# Side-chain changes in a minibinder against a bacterial decarboxylase

The target was bacterial 2-oxo-4-hydroxy-4-carboxy-5-ureidoimidazoline decarboxylase.

Target sequence: MRELPRQLSADELAELFEGRSRFVERLAELPDPLDAAFDLVGELPEDELVEALEAHPQIGAKNHSERSAREQGPDEGAAVETELAYLNQVYEEKFGFRFVVFVNRRPKSEIADVLRARLEHTREEELGTAVRELVAIARDRWERP

Starting minibinder sequence: MKDLSLSSRRKFDRFLAIEAELFNLRMEEIRESGGSEEENEEKAKRLYKRLERFRERVLEALKAEQ

All structures and binding outcomes described here were predicted by computation, and none was measured in an experiment.

1. The design with phenylalanine in place of Leu22, in the binder's first helix, was predicted to bind far less strongly than the starting design. Leu22 had rested against target Thr82, Glu83 and Tyr86, and the variant could not be placed reliably on the target. Both side chains are hydrophobic, so the likely problem was the size and shape of the rigid ring. The starting design remained the best so far.

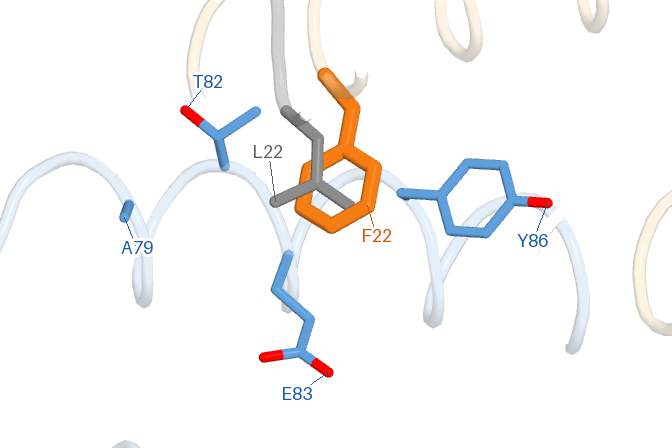
Phenylalanine in place of binder Leu22, with the old side chain gray, the new one orange, and target Ala79, Thr82, Glu83 and Tyr86 blue. In every panel, a dashed line is a polar contact in that particular model; the description keeps to bonds found in a majority of the models.

2. The predicted outcome of glycine in place of Ile18, in the first helix, was a large loss of binding. Ile18 had leaned on target Tyr86, and no dependable complex emerged without it. Glycine removes the side chain and tends to loosen a helix, and either effect could have contributed. Ile18 stayed.

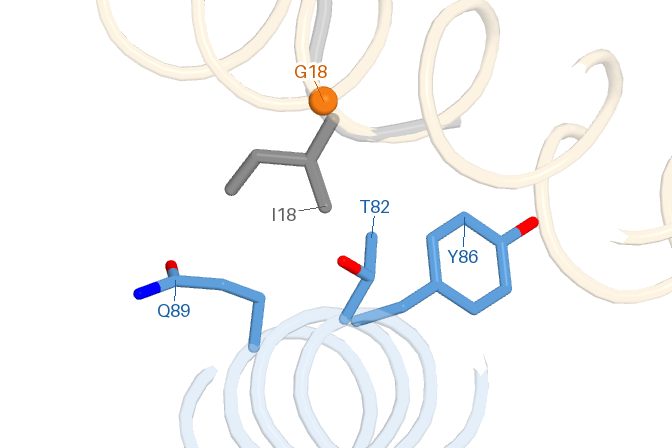
Glycine in place of binder Ile18, overlaid on the earlier design's pose, with target Thr82, Tyr86 and Gln89.

3. With aspartate in place of Glu19, in the first helix, the binder was expected to fall far short of the best design so far. Glu19 had touched target Tyr86 and hydrogen-bonded to it, whereas the variant's position was uncertain. Aspartate keeps the charge, which suggested that its shorter reach or poorer fit in a helix was responsible. The change was dropped.

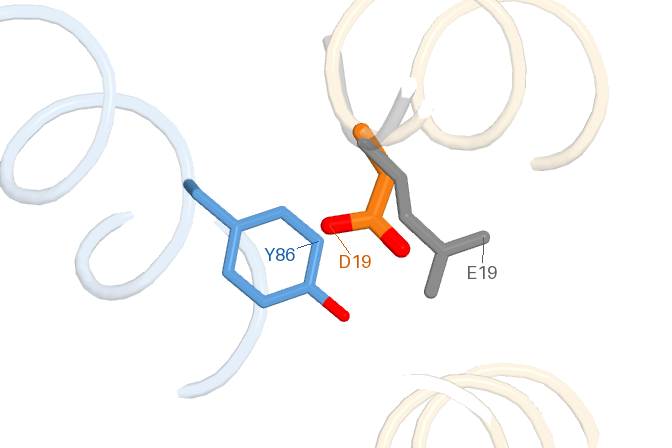
Aspartate in place of binder Glu19, superimposed on the earlier pose beside target Tyr86.

4. In terms of predicted binding, tryptophan in place of Phe54, in the binder's second helix, was neither a gain nor a loss. Both rings lay against target Tyr86, Leu87, Val90 and Leu119. This largely hydrophobic patch apparently had room for a bigger ring but offered no reward for it, and Phe54 was retained.

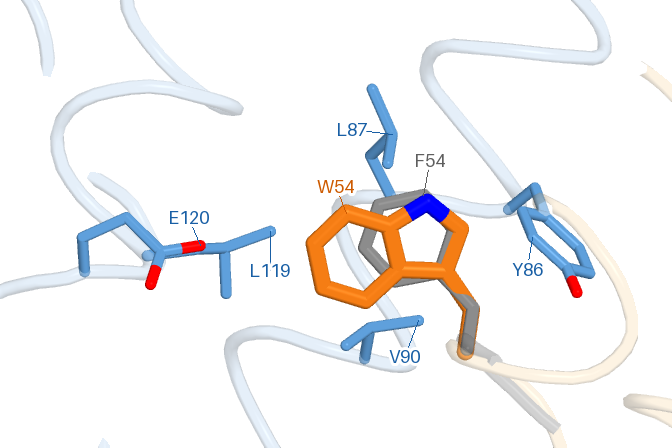
Tryptophan in place of binder Phe54, with target Tyr86, Leu87, Val90, Leu119 and Glu120.

5. The design with arginine in place of Lys11 and tyrosine in place of Arg26, both in the first helix, was predicted to bind much more weakly. Lys11 had only grazed target Glu93, while Arg26 had contacted target Ala79 and formed a salt bridge with Glu83. No trustworthy bound arrangement was found. Losing the charge at position 26 was a plausible cause, although this pair could not separate the two effects. Neither change was kept.

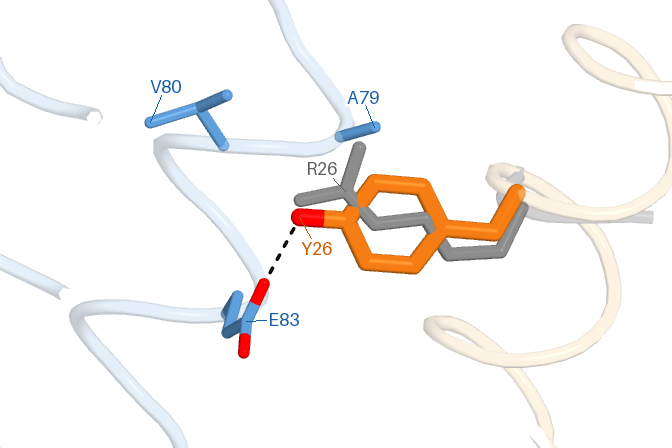
Tyrosine in place of binder Arg26, with target Ala79, Val80 and Glu83.

6. The computed outcome of glycine in place of Arg26 was a large loss of binding. The variant had no clear seat on the target, and here position 26 alone was responsible. Glycine could supply neither the contact with target Ala79 nor the salt bridge to Glu83, and it may also have weakened the helix. Arg26 stayed.

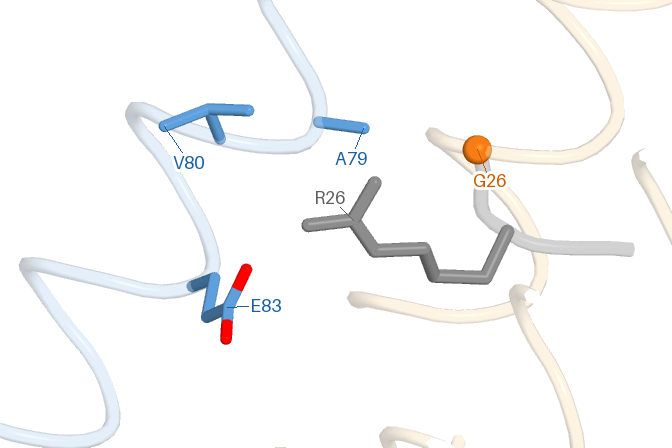
Glycine in place of binder Arg26, near target Ala79, Val80 and Glu83.

7. With asparagine in place of Arg26, the binder was predicted to underperform the best design so far by a wide margin. Its placement was again unreliable, and the change was discarded. Asparagine is polar but short and neutral, so polarity alone seemed no substitute for a long, positive side chain reaching target Glu83.

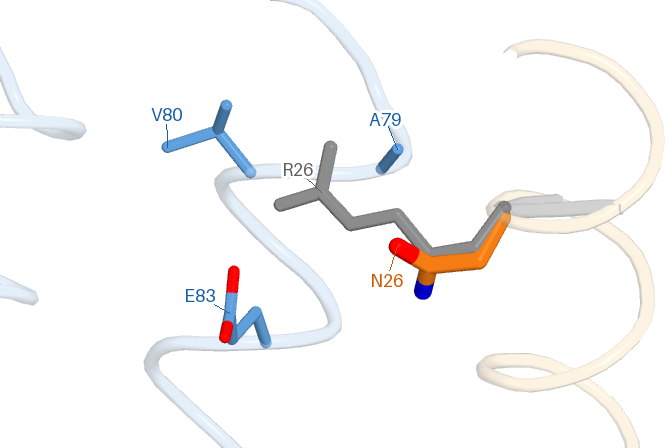
Asparagine in place of binder Arg26, overlaid on the earlier pose, with target Ala79, Val80 and Glu83.

8. For modelled binding, leucine in place of Phe15 together with alanine in place of Glu29, both in the first helix, was a large step backward. Phe15 had covered target Tyr86, Gln89 and Val90, while Glu29 had merely brushed target Ala79. The variant gave no convincing complex. Its broader contact made the lost ring the likelier cause, though the pair did not establish that. Both changes were dropped.

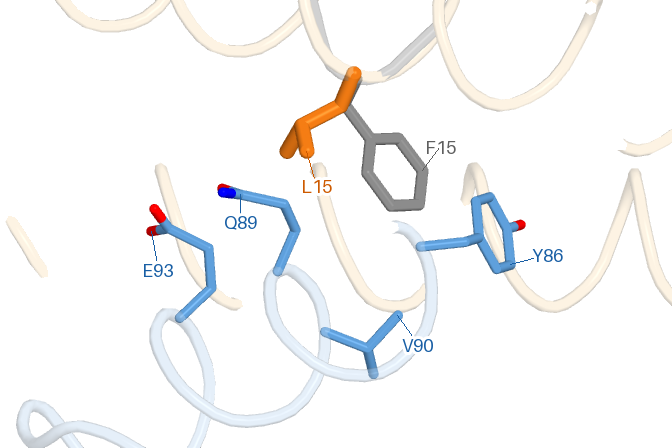
Leucine in place of binder Phe15, set on the earlier pose, with target Tyr86, Gln89, Val90 and Glu93.

9. The design with lysine in place of Glu21 and threonine in place of Arg26, both in the first helix, was expected to bind far less strongly. Glu21 had lain against target Thr82 and Arg26 had paired with target Glu83, but the new contacts could not be assigned. Loss of the salt bridge might have been enough, leaving the effect of the charge reversal at position 21 unknown. Neither change was carried forward.

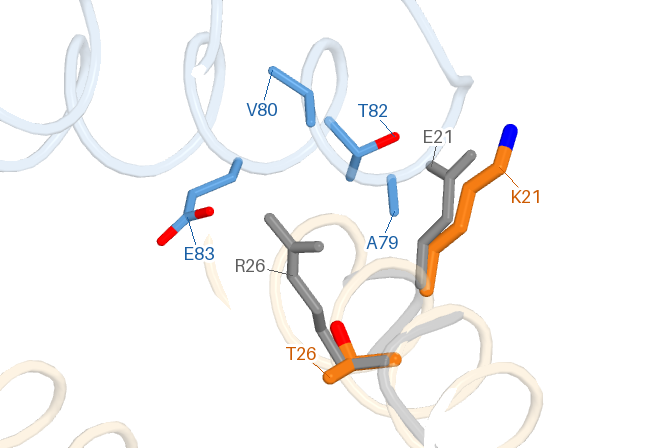
Lysine in place of binder Glu21 and threonine in place of Arg26, overlaid on the earlier pose, with target Ala79, Val80, Thr82 and Glu83.

10. The predicted result of valine in place of Phe15 was a steep loss of binding. This single change left the bound position in doubt, showing that position 15 mattered by itself. Valine is small and branches close to the backbone, so it probably could not span target Tyr86, Gln89 and Val90 as the ring had. Phe15 was kept.

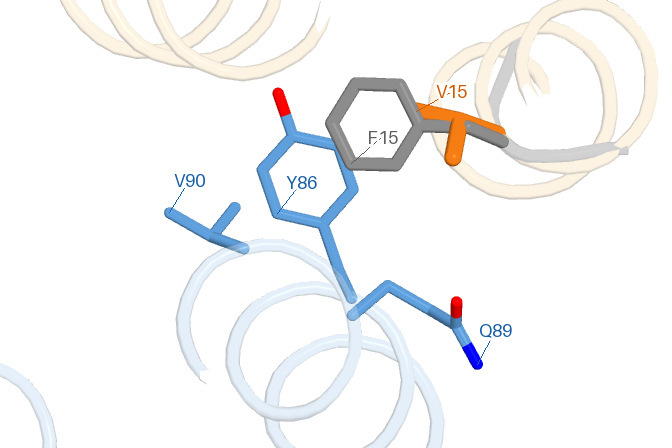
Valine in place of binder Phe15, superimposed on the earlier pose, with target Tyr86, Gln89 and Val90.

11. With asparagine in place of Leu22, the binder was computed to perform far below the best design so far. No reliable complex showed what became of the contacts with target Thr82, Glu83 and Tyr86. Asparagine is near leucine in size, but its amide is costly to bury. Together with the phenylalanine result, this suggested a need for both nonpolar character and moderate size. Leu22 stayed.

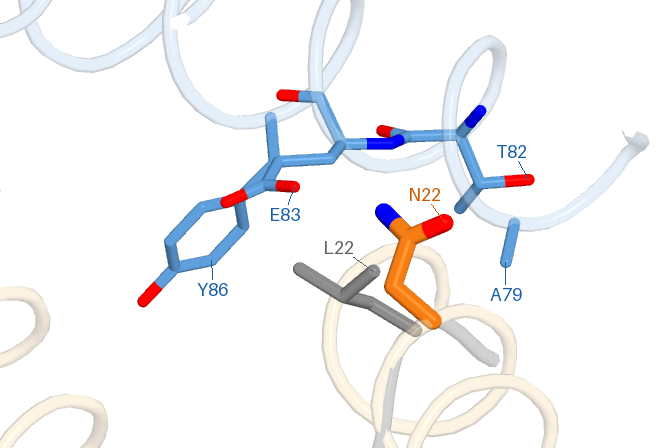
Asparagine in place of binder Leu22, set on the earlier pose, with target Ala79, Thr82, Glu83 and Tyr86.

12. In terms of predicted binding, aspartate in place of Ile18 with phenylalanine in place of Leu62 was a major setback. Ile18 had met target Tyr86, and Leu62, in the second helix, had met target Glu93. The variant could not be positioned with any certainty. A charge at a nonpolar contact could have explained this, but so could added bulk at position 62. Both changes were set aside.

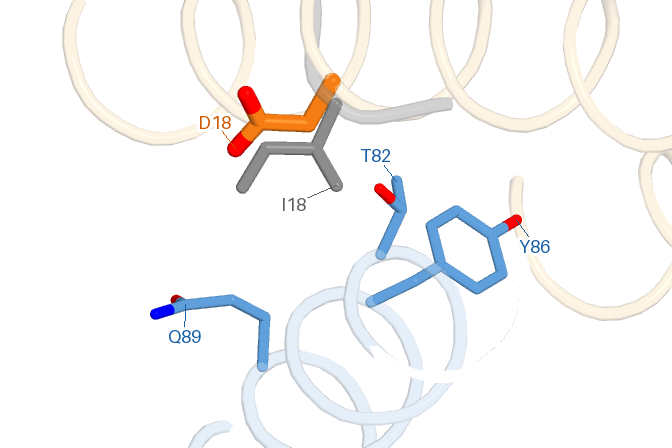
Aspartate in place of binder Ile18, overlaid on the earlier pose, with target Thr82, Tyr86 and Gln89.

13. The design with leucine in place of Phe54 and arginine in place of Glu65, both in the second helix, was predicted to bind more strongly. Leu54 kept contact with target Tyr86 and Val90 but did not reach Leu87 or Leu119. Glu65 had held a negative charge near target Glu93, whereas Arg65 lay against that residue, formed a salt bridge with it and hydrogen-bonded to its backbone. Turning repulsion into attraction was a plausible source of the gain, but neither change was tested alone. Both were carried forward in the new best design so far.

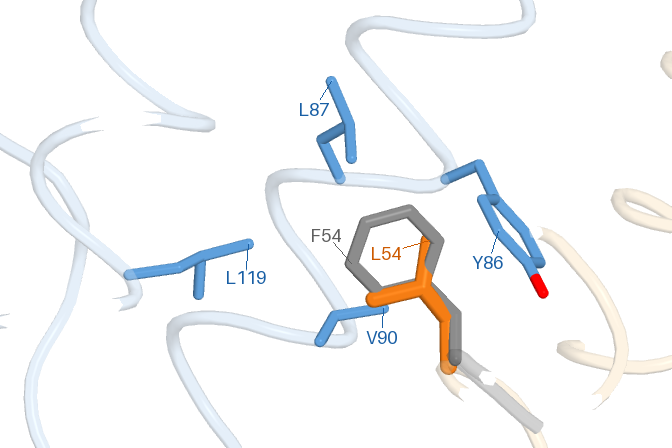
Leucine in place of binder Phe54, with target Tyr86, Leu87, Val90 and Leu119.

14. The expected outcome of tryptophan in place of Arg26 was a large loss of binding relative to design 13. Arginine had engaged target Ala79 and Glu83, and the variant lacked a well-defined bound position. A large neutral ring apparently could not stand in for the positive charge any more than the small residues could. Arg26 was retained.

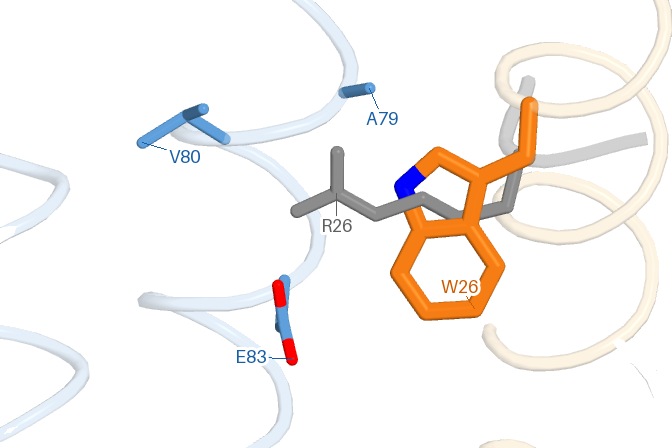
Tryptophan in place of binder Arg26, with target Ala79, Val80 and Glu83.

15. With asparagine in place of Ile18 and histidine in place of Glu21, the binder was predicted to lag far behind the best design so far. Asn18 gave up the contact with target Tyr86 and hydrogen-bonded to Gln89 instead, while His21 touched target Thr82 as glutamate had. The new bond may have been poor compensation for lost nonpolar packing, consistent with the other changes at position 18, although histidine could also have contributed. Neither change was kept.

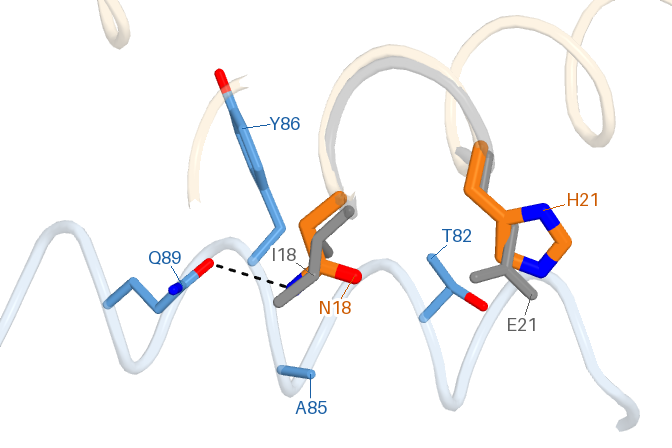
Asparagine in place of binder Ile18 and histidine in place of Glu21, with target Thr82, Ala85, Tyr86 and Gln89.

16. For computed binding, tyrosine in place of Arg50, in the second helix, was an improvement over the best design so far. Arg50 had formed a salt bridge with target Glu83 but sat near the like charge of target Arg116. Tyr50 rested against both and hydrogen-bonded to both, so a neutral ring with a hydroxyl seemed better suited to this patch of mixed charge. Elsewhere, binder Leu54 gained contact with target Leu87, and binder Arg57 gained a hydrogen bond to the backbone of target Leu119. Target Tyr86 lost its contact with binder Leu22 and its hydrogen bonds to binder Glu19 and the Leu51 backbone. The change was carried forward.

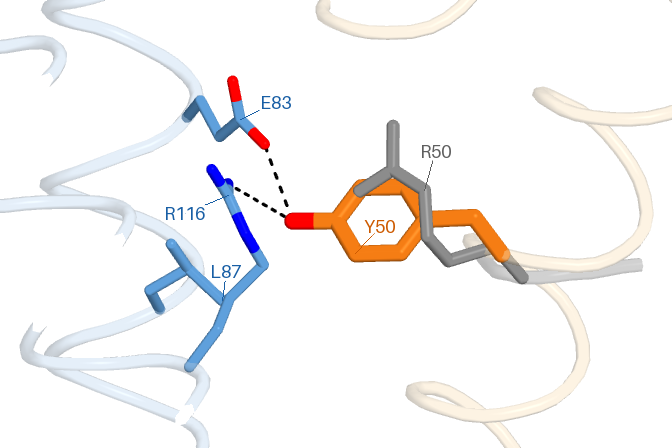
Tyrosine in place of binder Arg50, with target Glu83, Leu87 and Arg116.

17. The design with tyrosine in place of Leu25, in the first helix, was predicted to bind less strongly than design 16. Both side chains touched target Ala78, Ala79 and Thr82. Binder Arg26 lost its contact with target Ala79, while binder Glu19 regained its hydrogen bond to target Tyr86. The larger ring may have nudged Arg26 aside, but the contacts did not clearly explain the loss. Leu25 stayed.

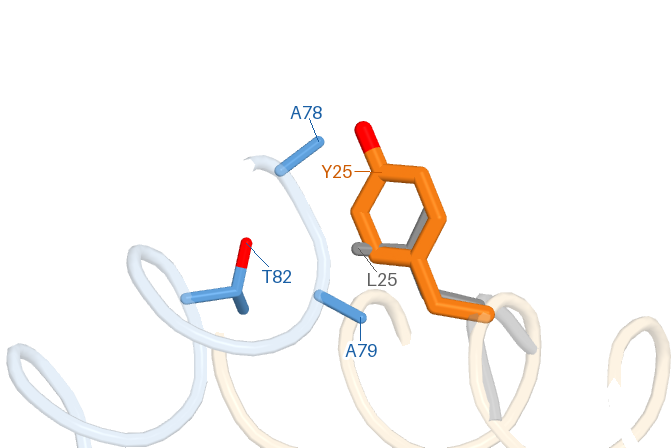
Tyrosine in place of binder Leu25, with target Ala78, Ala79 and Thr82.

18. The predicted outcome of methionine in place of Arg57, in the second helix, was a gain in binding. Arg57 had made a salt bridge with target Glu120 and a hydrogen bond to the Leu119 backbone, but lay close to the positive target Lys94. Met57 instead settled against target Val90 and Leu119. Hydrophobic packing and relief from repulsion probably outweighed the lost polar bonds, and the change was kept.

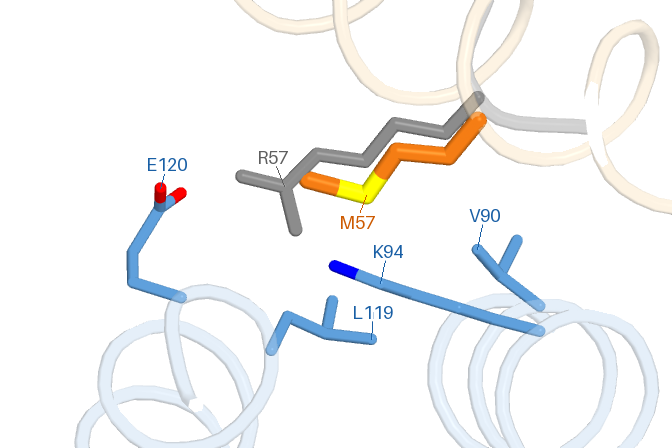
Methionine in place of binder Arg57, with target Val90, Lys94, Leu119 and Glu120.

Design 18 was the best overall, carrying Tyr50, Leu54, Met57 and Arg65. It was predicted to bind far better than the starting design, and its interface was modelled with confidence.

Final sequence: MKDLSLSSRRKFDRFLAIEAELFNLRMEEIRESGGSEEENEEKAKRLYKYLERLREMVLEALKARQ

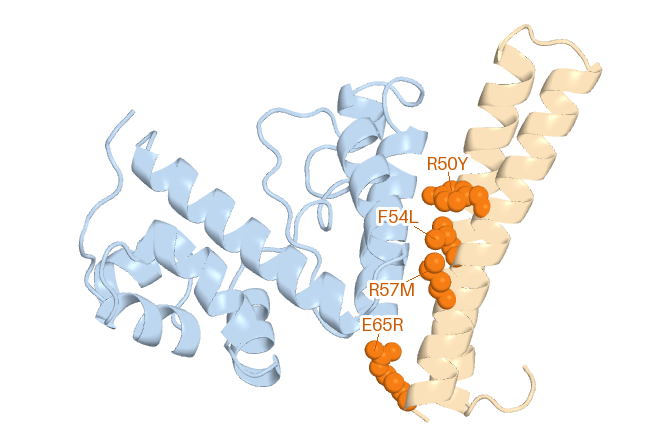
The whole final complex, with the target pale blue, the binder pale orange and the side chains that differ from the start as orange spheres.

The predictions favored a binder that laid two helices against the target helix running through Ala79, Tyr86 and Glu93. On the binder's first helix, they favored an aromatic ring at position 15, aliphatic side chains at 18, 22 and 25, and arginine at 26 to pair with target Glu83. Every design that altered this helix fared worse. The single changes to avoid were shrinking Phe15 or Ile18, placing a ring at 22 or 25, making 22 polar, and making 26 neutral. Shortening Glu19 was also costly, even though its hydrogen bond was absent from the final complex.

On the binder's second helix, the predictions favored tyrosine at 50 beside target Glu83 and Arg116, and methionine at 57 against target Val90 and Leu119. Position 54 accepted hydrophobic side chains of different sizes, and leucine there was favored in combination with arginine at 65, facing target Glu93. Each improved design removed a charge that sat near a like charge on the target, at Glu93, Arg116 or Lys94. The predictions thus favored preserving the nonpolar contacts around target Tyr86 and Val90 while avoiding like-charge neighbors, even when that meant giving up a salt bridge.